# An antibody Fv against an Anaerofustis glutaredoxin domain

The starting design was an antibody Fv whose two chains shared one face of the target, a glutaredoxin domain-containing protein from Anaerofustis.

Target: MSRVTIYTTKTCPYCKMAKELLTQKGIDFEERILEFGSEELTELVKKTHHRTVPQIFFGEEFIGGYDDLQKYLTTKEFIEK

Starting design: VH: QVQLQESGPELVKPGASVKISCKASGYTFTFYEMSWVKQSNGKSLEWIGIIAAWDGQTNYNQKFKGKATLTVDQASSTAYMQLNSLTSEDSAVYYCVRGLGKYGSFAYWGQGTTLTVSS VL: DIVLTQSPSSIYASLGERVTLTCKASQDISYLLNWFQQKPGKSPKTLIYRADNLADGVPSRFSGGGSGQDYSLTISSLEFEDIGIYYCLQDLKFPLTFGGGTRLEIK

The predicted pose of the binder on its target:
Amino acid sequence: MSRVTIYTTKTCPYCKMAKELLTQKGIDFEERILEFGSEELTELVKKTHHRTVPQIFFGEEFIGGYDDLQKYLTTKEFIEK
Amino acid sequence: QVQLQESGPELVKPGASVKISCKASGYTFTFYEMSWVKQSNGKSLEWIGIIAAWDGQTNYNQKFKGKATLTVDQASSTAYMQLNSLTSEDSAVYYCVRGLGKYGSFAYWGQGTTLTVSS
Amino acid sequence: DIVLTQSPSSIYASLGERVTLTCKASQDISYLLNWFQQKPGKSPKTLIYRADNLADGVPSRFSGGGSGQDYSLTISSLEFEDIGIYYCLQDLKFPLTFGGGTRLEIK
């Protein structure tokens, strides 16, 4: 399993839901908490073309946000533990 | 589905304050951000700032810092903008705007609140 | 601040014509560009998000494109109801900024 990184802001509801889903599936992850309106968040948005958090990576692959994670973890392509 | 209903037009005197409301429906209010936009002379659009409905954190356009204060009431699914120390330059139409779902793109506009500041 | 320059400022076109509006950013905004239409007396309506995605309910004659600093909105066949002012917005970096608008008129 590639390393999972989740970019969040504090108290973000979808971020909490994404972390809970990863934990429920037994997937370890590294959380990177960004400040609302920060340059770091702007650089992430520039890289992924997505404005909102959470932003979730499996290795170098950008999966998307919470809804995208749900779909990714339930598809046939996610057959490895 | 997503609906943003702003409060009605305001006619106020210079030096007063006004609080404009934006009631949201059709989505989970506390999961999204709300921006506010000023339209002057029926054309010029300016972003005032943004507020996260889940925790009330804000980011303001520096031009409007001290002029505008953004708040939310989670229980009523309502965003507010207070404008202080009004002058004729604050006469404009003010919009609340929410993004297109979890993508963060701006997609849904309120109907606008006309503010007229007149002596 | 990121400056968005829209051109032309006004378009006079015939029904059925193909119309293209442009929005140039002062720096790379990486597809974080939205387009809005404002009809007289109405609030703006979102047409395009993230440069080339149509918002729900927007007719397929509208399309967006571009990258980097240069973006466009195209109406493939102009209809009477398309009269109004068109704005672009960048949402990459605070403060979020709008273009000055393009007024579209039909001959």

Residues are numbered sequentially along each chain, with binder residues marked VH or VL. All structures and outcomes were computed, and none was measured experimentally.

VH Phe31 and VH Trp54 covered the target's stretch from Thr11 to Met17, while VH Glu33, Ile50, Gln57 and Asn59 surrounded target Phe36. The VL loops lay along the target helix bearing Thr42, Val45 and Lys46 and the following loop, His49 to Arg51. Each mutant was built on and compared with the current lead, initially this design.

## CDR-H3 and the flanking light-chain loops

VH K102L replaced a CDR-H3 lysine that had no steady contact with the target. Given this mutation, the binder was predicted to bind worse. No reliable pose emerged, so contacts could not explain the loss, though the positive charge may have mattered even without a fixed partner.

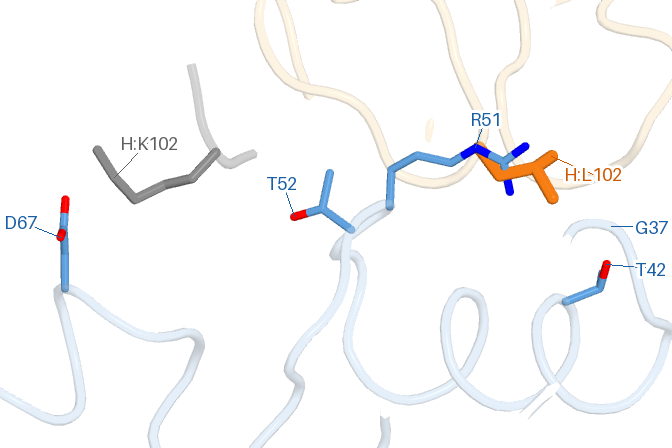
VH K102L overlaid on the earlier design's pose near target Arg51, Thr52 and Asp67, with the old side chain gray, the new one orange and target residues blue. In every panel, a dashed line is a polar contact in that particular model; the text counts only contacts that most of the models share.

The next mutant combined VH I50K with VL L92F. The CDR-H2 isoleucine had rested on target Phe36, and the CDR-L3 leucine on target Thr42, Val45 and Lys46. The pair likely disfavored complex formation, by a large margin, and the pose became uncertain. A charge beside the phenyl ring or a bulky ring against the helix could each have been responsible.

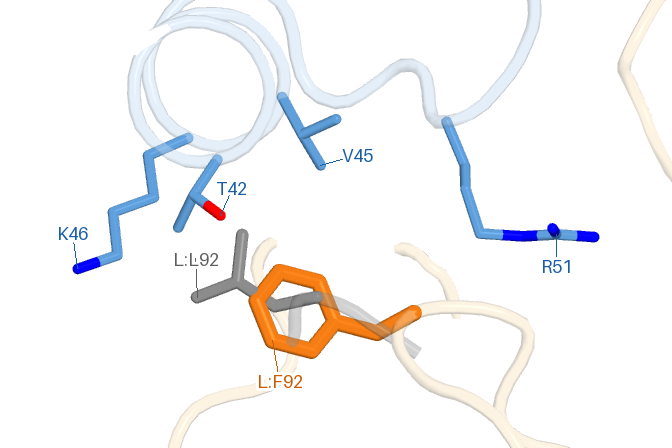
VL L92F with target Thr42, Val45, Lys46 and Arg51.

VH K102R revisited the unengaged lysine, together with VL Y31P at a CDR-L1 tyrosine that lay against target His49. Predicted engagement persisted about unchanged. The arginine reached target Tyr14 and the proline still met His49, while VL Ser30 and VL Leu32 lost target Lys46 and Val45, respectively. Unlike leucine, arginine kept the charge at VH 102, which may explain why it was tolerated.

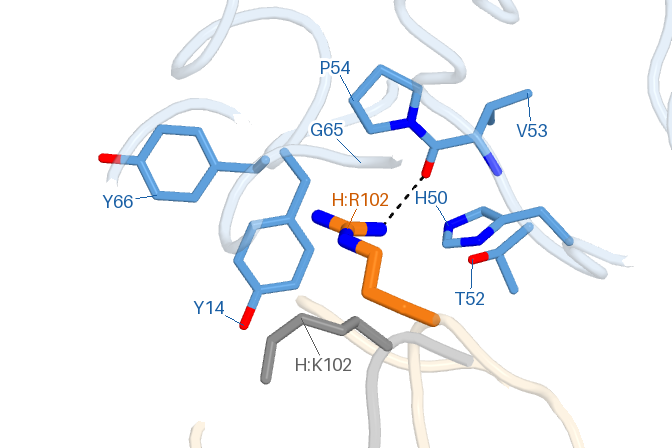
VH K102R amid target residues including Tyr14, His50, Thr52 and Tyr66.

## Aromatic side chains and the histidine loop

VH F31L and VL F94L exchanged two rings for leucines. The first, in CDR-H1, had covered target Pro13, Tyr14 and Met17, and the second, in CDR-L3, target Gly37 and Arg51. Against the current lead, predicted binding was judged equivalent. VH Leu31 held Pro13 and Tyr14 but not Met17, and VL Leu94 shifted to target Phe36, which VH Glu33 and VH Gln57 left. Leucine apparently supplied enough nonpolar surface at both sites.

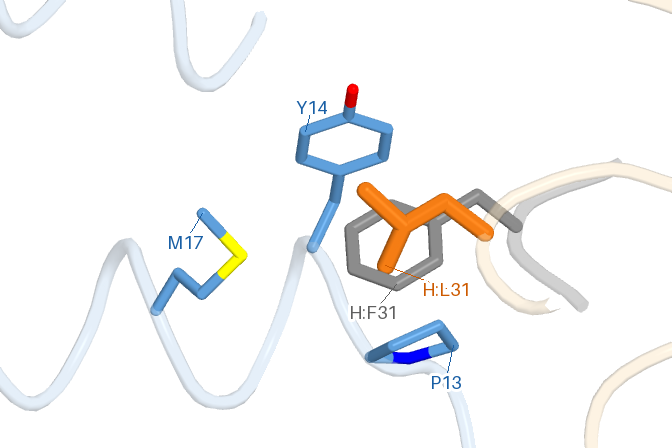
VH F31L with target Pro13, Tyr14 and Met17.

VH Y103A removed a CDR-H3 ring with no consistent partner, while VL R50K shortened a CDR-L2 arginine lying against target His49 and His50. According to the prediction, the binder was no better or worse at holding the target. The alanine stayed unengaged and the lysine only grazed His49. VH Leu100 took over from VL Phe94 at target Arg51, so the interface seemed able to redistribute its contacts.

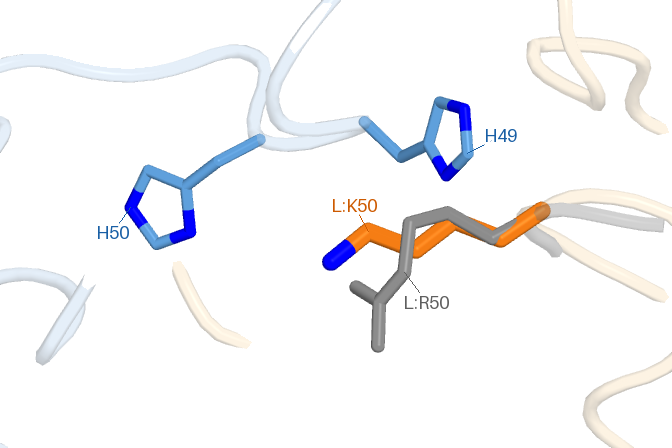
VL R50K with target His49 and His50.

Another mutant paired VH F31L, at the ring covering target Pro13, Tyr14 and Met17, with VH Y103H, at the unengaged tyrosine. With these mutations the Fv was expected to bind much as before. The leucine again missed Met17, the histidine found no partner, and VL Phe94 gained target Phe36. This reinforced the impression that the Met17 contact was dispensable.

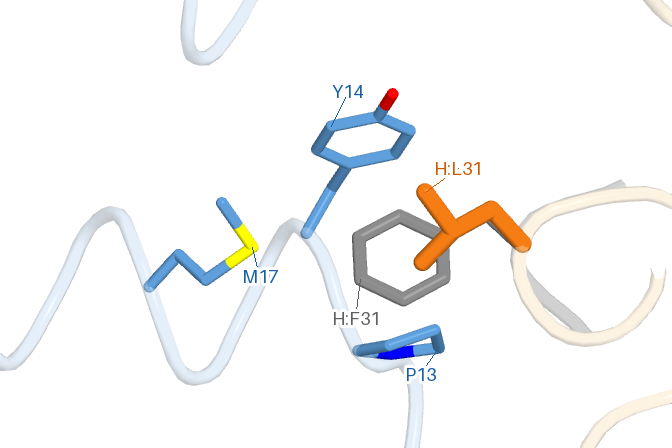
VH F31L, from the mutant also carrying VH Y103H, with target Pro13, Tyr14 and Met17.

## Around Thr11, Tyr14 and His49

VH D55G removed the CDR-H2 carboxylate that was hydrogen-bonded to target Thr11. It likely left complex formation unaffected. The glycine made no lasting contact, which suggested the bond was worth little, as is common where water can substitute for either partner.

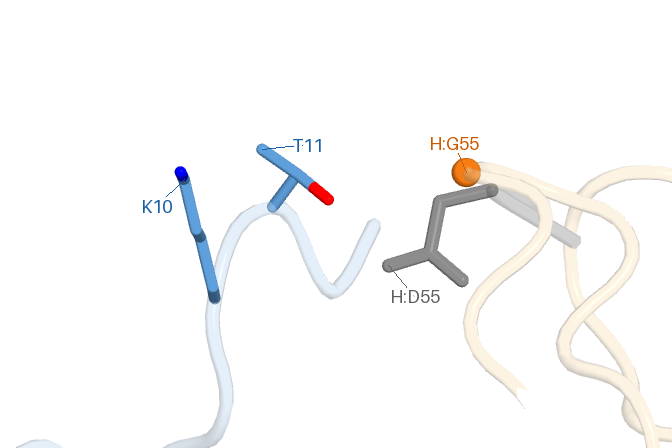
VH D55G with target Lys10 and Thr11.

VH Y32V and VL Y31Q replaced two tyrosines, the first brushing target Tyr14 in CDR-H1 and the second lying against target His49. Modelled engagement waned. The valine had no stable contact, the glutamine scarcely reached His49, and VH Glu33 lost target Phe36. Since proline at VL 31 had preserved the His49 contact, poorer packing there was a plausible cause, but neither mutation was tested alone.

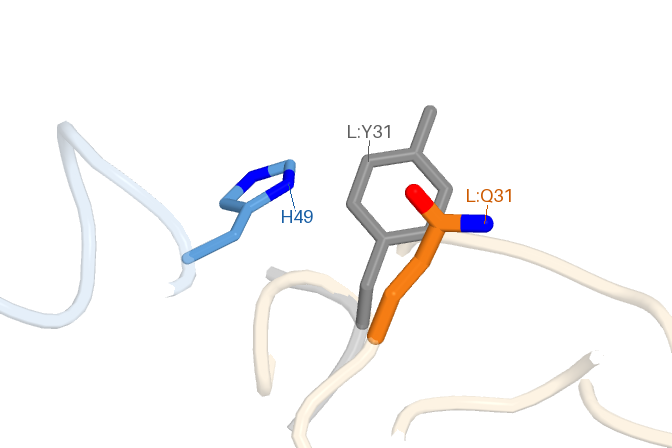
VL Y31Q with target His49.

## The helix from Thr42 to Lys46

VL L92Q put a polar amide in place of the leucine spanning target Thr42, Val45 and Lys46. Compared with the current lead, its binding was predicted to be worse. The glutamine hydrogen-bonded to the Thr42 backbone and still met Lys46, but lost Val45. The new bond apparently did not repay the loss of leucine's nonpolar fit.

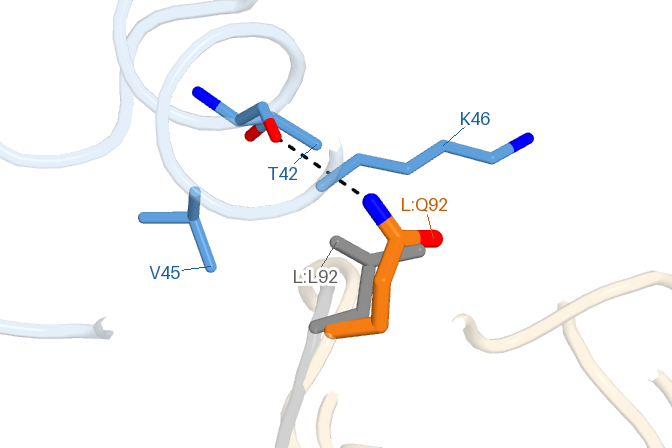
VL L92Q with target Thr42, Val45 and Lys46.

VL L32I moved the branch point of a CDR-L1 side chain that sat against target Val45 and His49. The prediction left the binder about equally good at holding the target. Isoleucine kept the same partners, so this site seemed to accept either aliphatic shape.

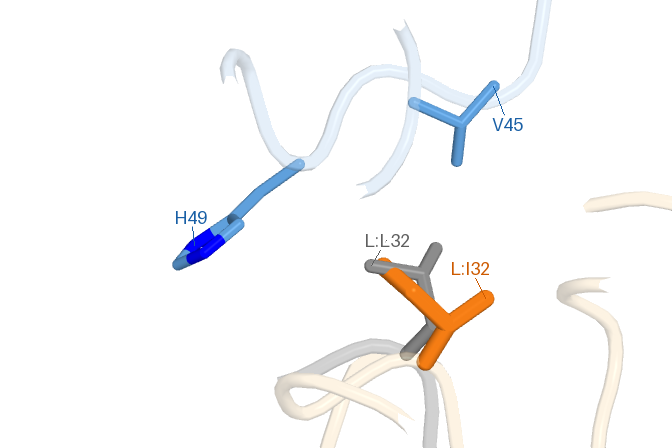
VL L32I with target Val45 and His49.

## Arg51 and the edges of the site

VH G104R came with VL D28E. The CDR-H3 glycine had lightly touched target Arg51, as the CDR-L1 aspartate had target Lys46. Given both mutations, the binder was expected to bind far worse, and no dependable pose was found. A large cation beside Arg51, replacing a flexible glycine, seemed more suspect than the lengthened acid, although their effects were not separated.

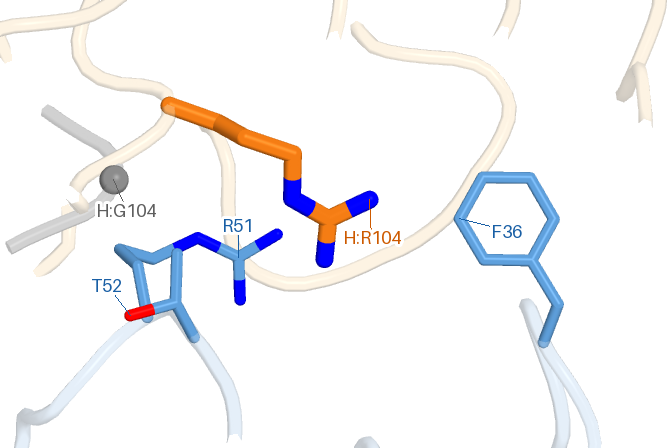
VH G104R with target Phe36, Arg51 and Thr52.

VL R50A truncated the arginine lying on target His49 and His50. It likely made little difference to complex formation. The alanine lost both histidines, and VL Phe94 lost target Arg51. However, VH Lys102 now lay against His50, made a backbone-to-backbone hydrogen bond with Arg51 and formed a salt bridge with target Asp68. These gains may have offset the losses.

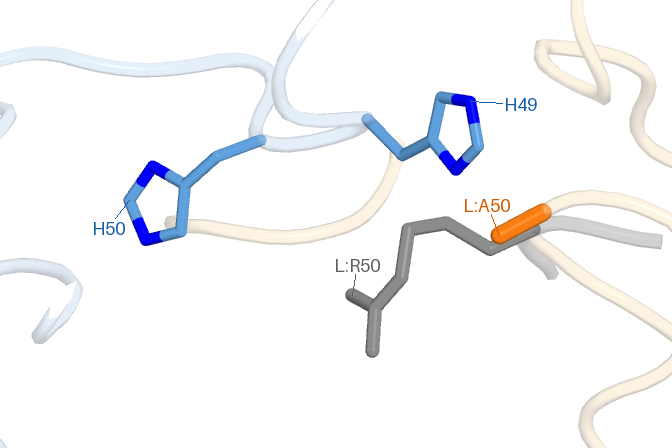
VL R50A with target His49 and His50.

VH F31V shrank the ring over target Pro13, Tyr14 and Met17, while VH D55E lengthened the acid bonded to target Thr11. Predicted engagement waned sharply, and the mutant could not be placed with confidence. Leucine and glycine, respectively, had been tolerated at these positions. Valine may have been too short, or glutamate too long, and the pair could not distinguish these explanations.

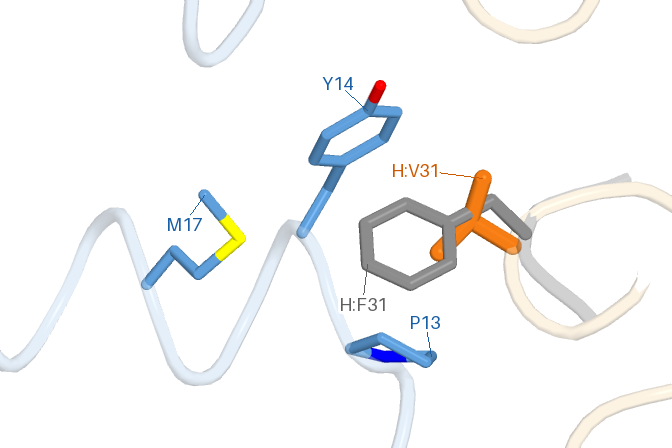
VH F31V with target Pro13, Tyr14 and Met17.

## The loops bearing Phe36, His49 and Arg51

VH A52L enlarged a CDR-H2 alanine that had no steady target contact. Set against the current lead, its computed binding was judged far better. The leucine reached target Phe36, as did VL Phe94, while VH Glu33 left that ring and VH Leu100 gained target Arg51. The leucine probably filled unused space and gave Phe36 a more hydrophobic enclosure. This mutant became the current lead.

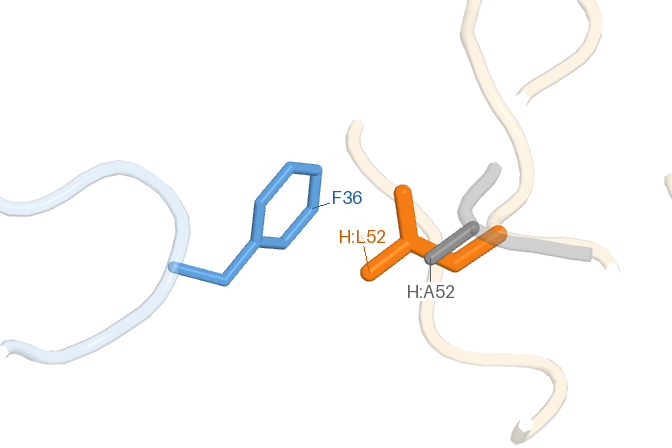
VH A52L with target Phe36.

On that background, VH Y32A removed the tyrosine brushing target Tyr14. It came with VL D91I, at a CDR-L3 aspartate that lay against target Arg51 and hydrogen-bonded to it through its own backbone. According to the prediction, the pair made the binder better at holding the target.

The alanine made no steady contact, while the isoleucine kept both the packing and the backbone bond, which needs no acidic side chain. VH Lys102 engaged target His50, the Arg51 backbone and Asp68. Meanwhile VH Asn59 lost target Phe36, VL Arg50 lost His50 and VL Leu92 lost Val45. The anchoring of CDR-H3 may have helped, but neither mutation could be credited alone. Both were carried into the current lead.

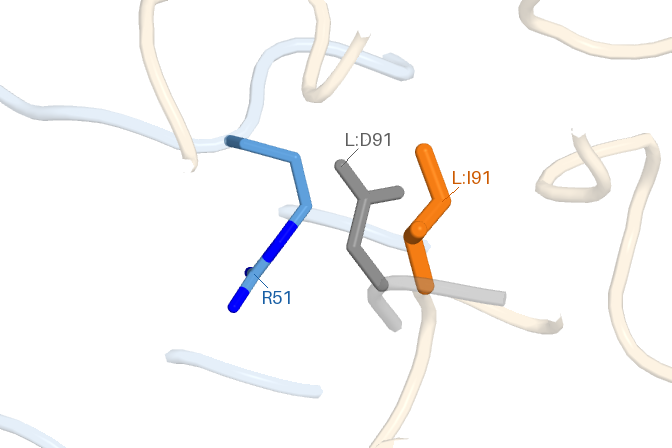
VL D91I with target Arg51.

VL R50S shortened the arginine, which by now both lay against target His49 and hydrogen-bonded to its backbone. With this mutation, the Fv was predicted to bind worse. The serine had no stable contact, although VH Asn59 regained target Phe36. Lysine and alanine had been tolerated in the starting design, so the cost probably depended on context. Here there was a backbone bond to lose, and VH Lys102 was already engaged and perhaps unable to compensate further.

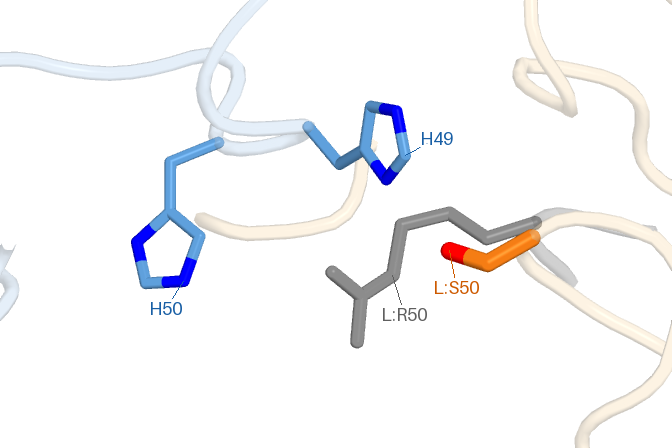
VL R50S with target His49 and His50.

## What this surface asks of a binder

The best design overall carried VH Y32A, VH A52L and VL D91I, and was predicted to bind far better than the start, with a confidently modelled interface.

Final design: VH: QVQLQESGPELVKPGASVKISCKASGYTFTFAEMSWVKQSNGKSLEWIGIILAWDGQTNYNQKFKGKATLTVDQASSTAYMQLNSLTSEDSAVYYCVRGLGKYGSFAYWGQGTTLTVSS VL: DIVLTQSPSSIYASLGERVTLTCKASQDISYLLNWFQQKPGKSPKTLIYRADNLADGVPSRFSGGGSGQDYSLTISSLEFEDIGIYYCLQILKFPLTFGGGTRLEIK

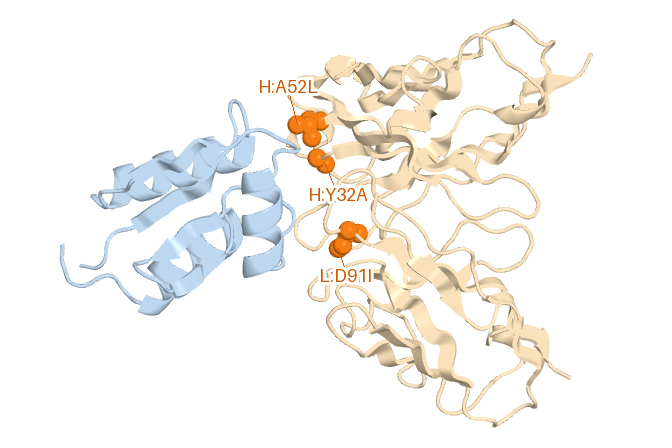
The whole final complex, with the target pale blue, the binder pale orange and side chains differing from the start as orange spheres.

Above all, the predictions favored hydrophobic enclosure of target Phe36, with leucine at VH 52 joining VH Ile50 and VL Phe94. Along the target helix they favored aliphatic side chains: leucine at VL 92, and leucine or isoleucine at VL 32. Phenylalanine or leucine at VH 31 suited Pro13 and Tyr14, beside the untested VH Trp54.

The loop from His49 to Arg51 was held by packing and backbone hydrogen bonds. There the predictions favored keeping arginine at VL 50 in the final context, and isoleucine at VL 91 together with alanine at VH 32. They also favored a positive side chain at VH 102, where lysine ultimately paired with target Asp67 and Asp68.

They argued against glutamine at VL 92, leucine at VH 102 and, in the final background, serine at VL 50. With less certainty, because these came in paired mutants, they warned against a positive charge beside Phe36 or Arg51, extra bulk against the helix, weakened packing on His49, and either valine at VH 31 or glutamate at VH 55.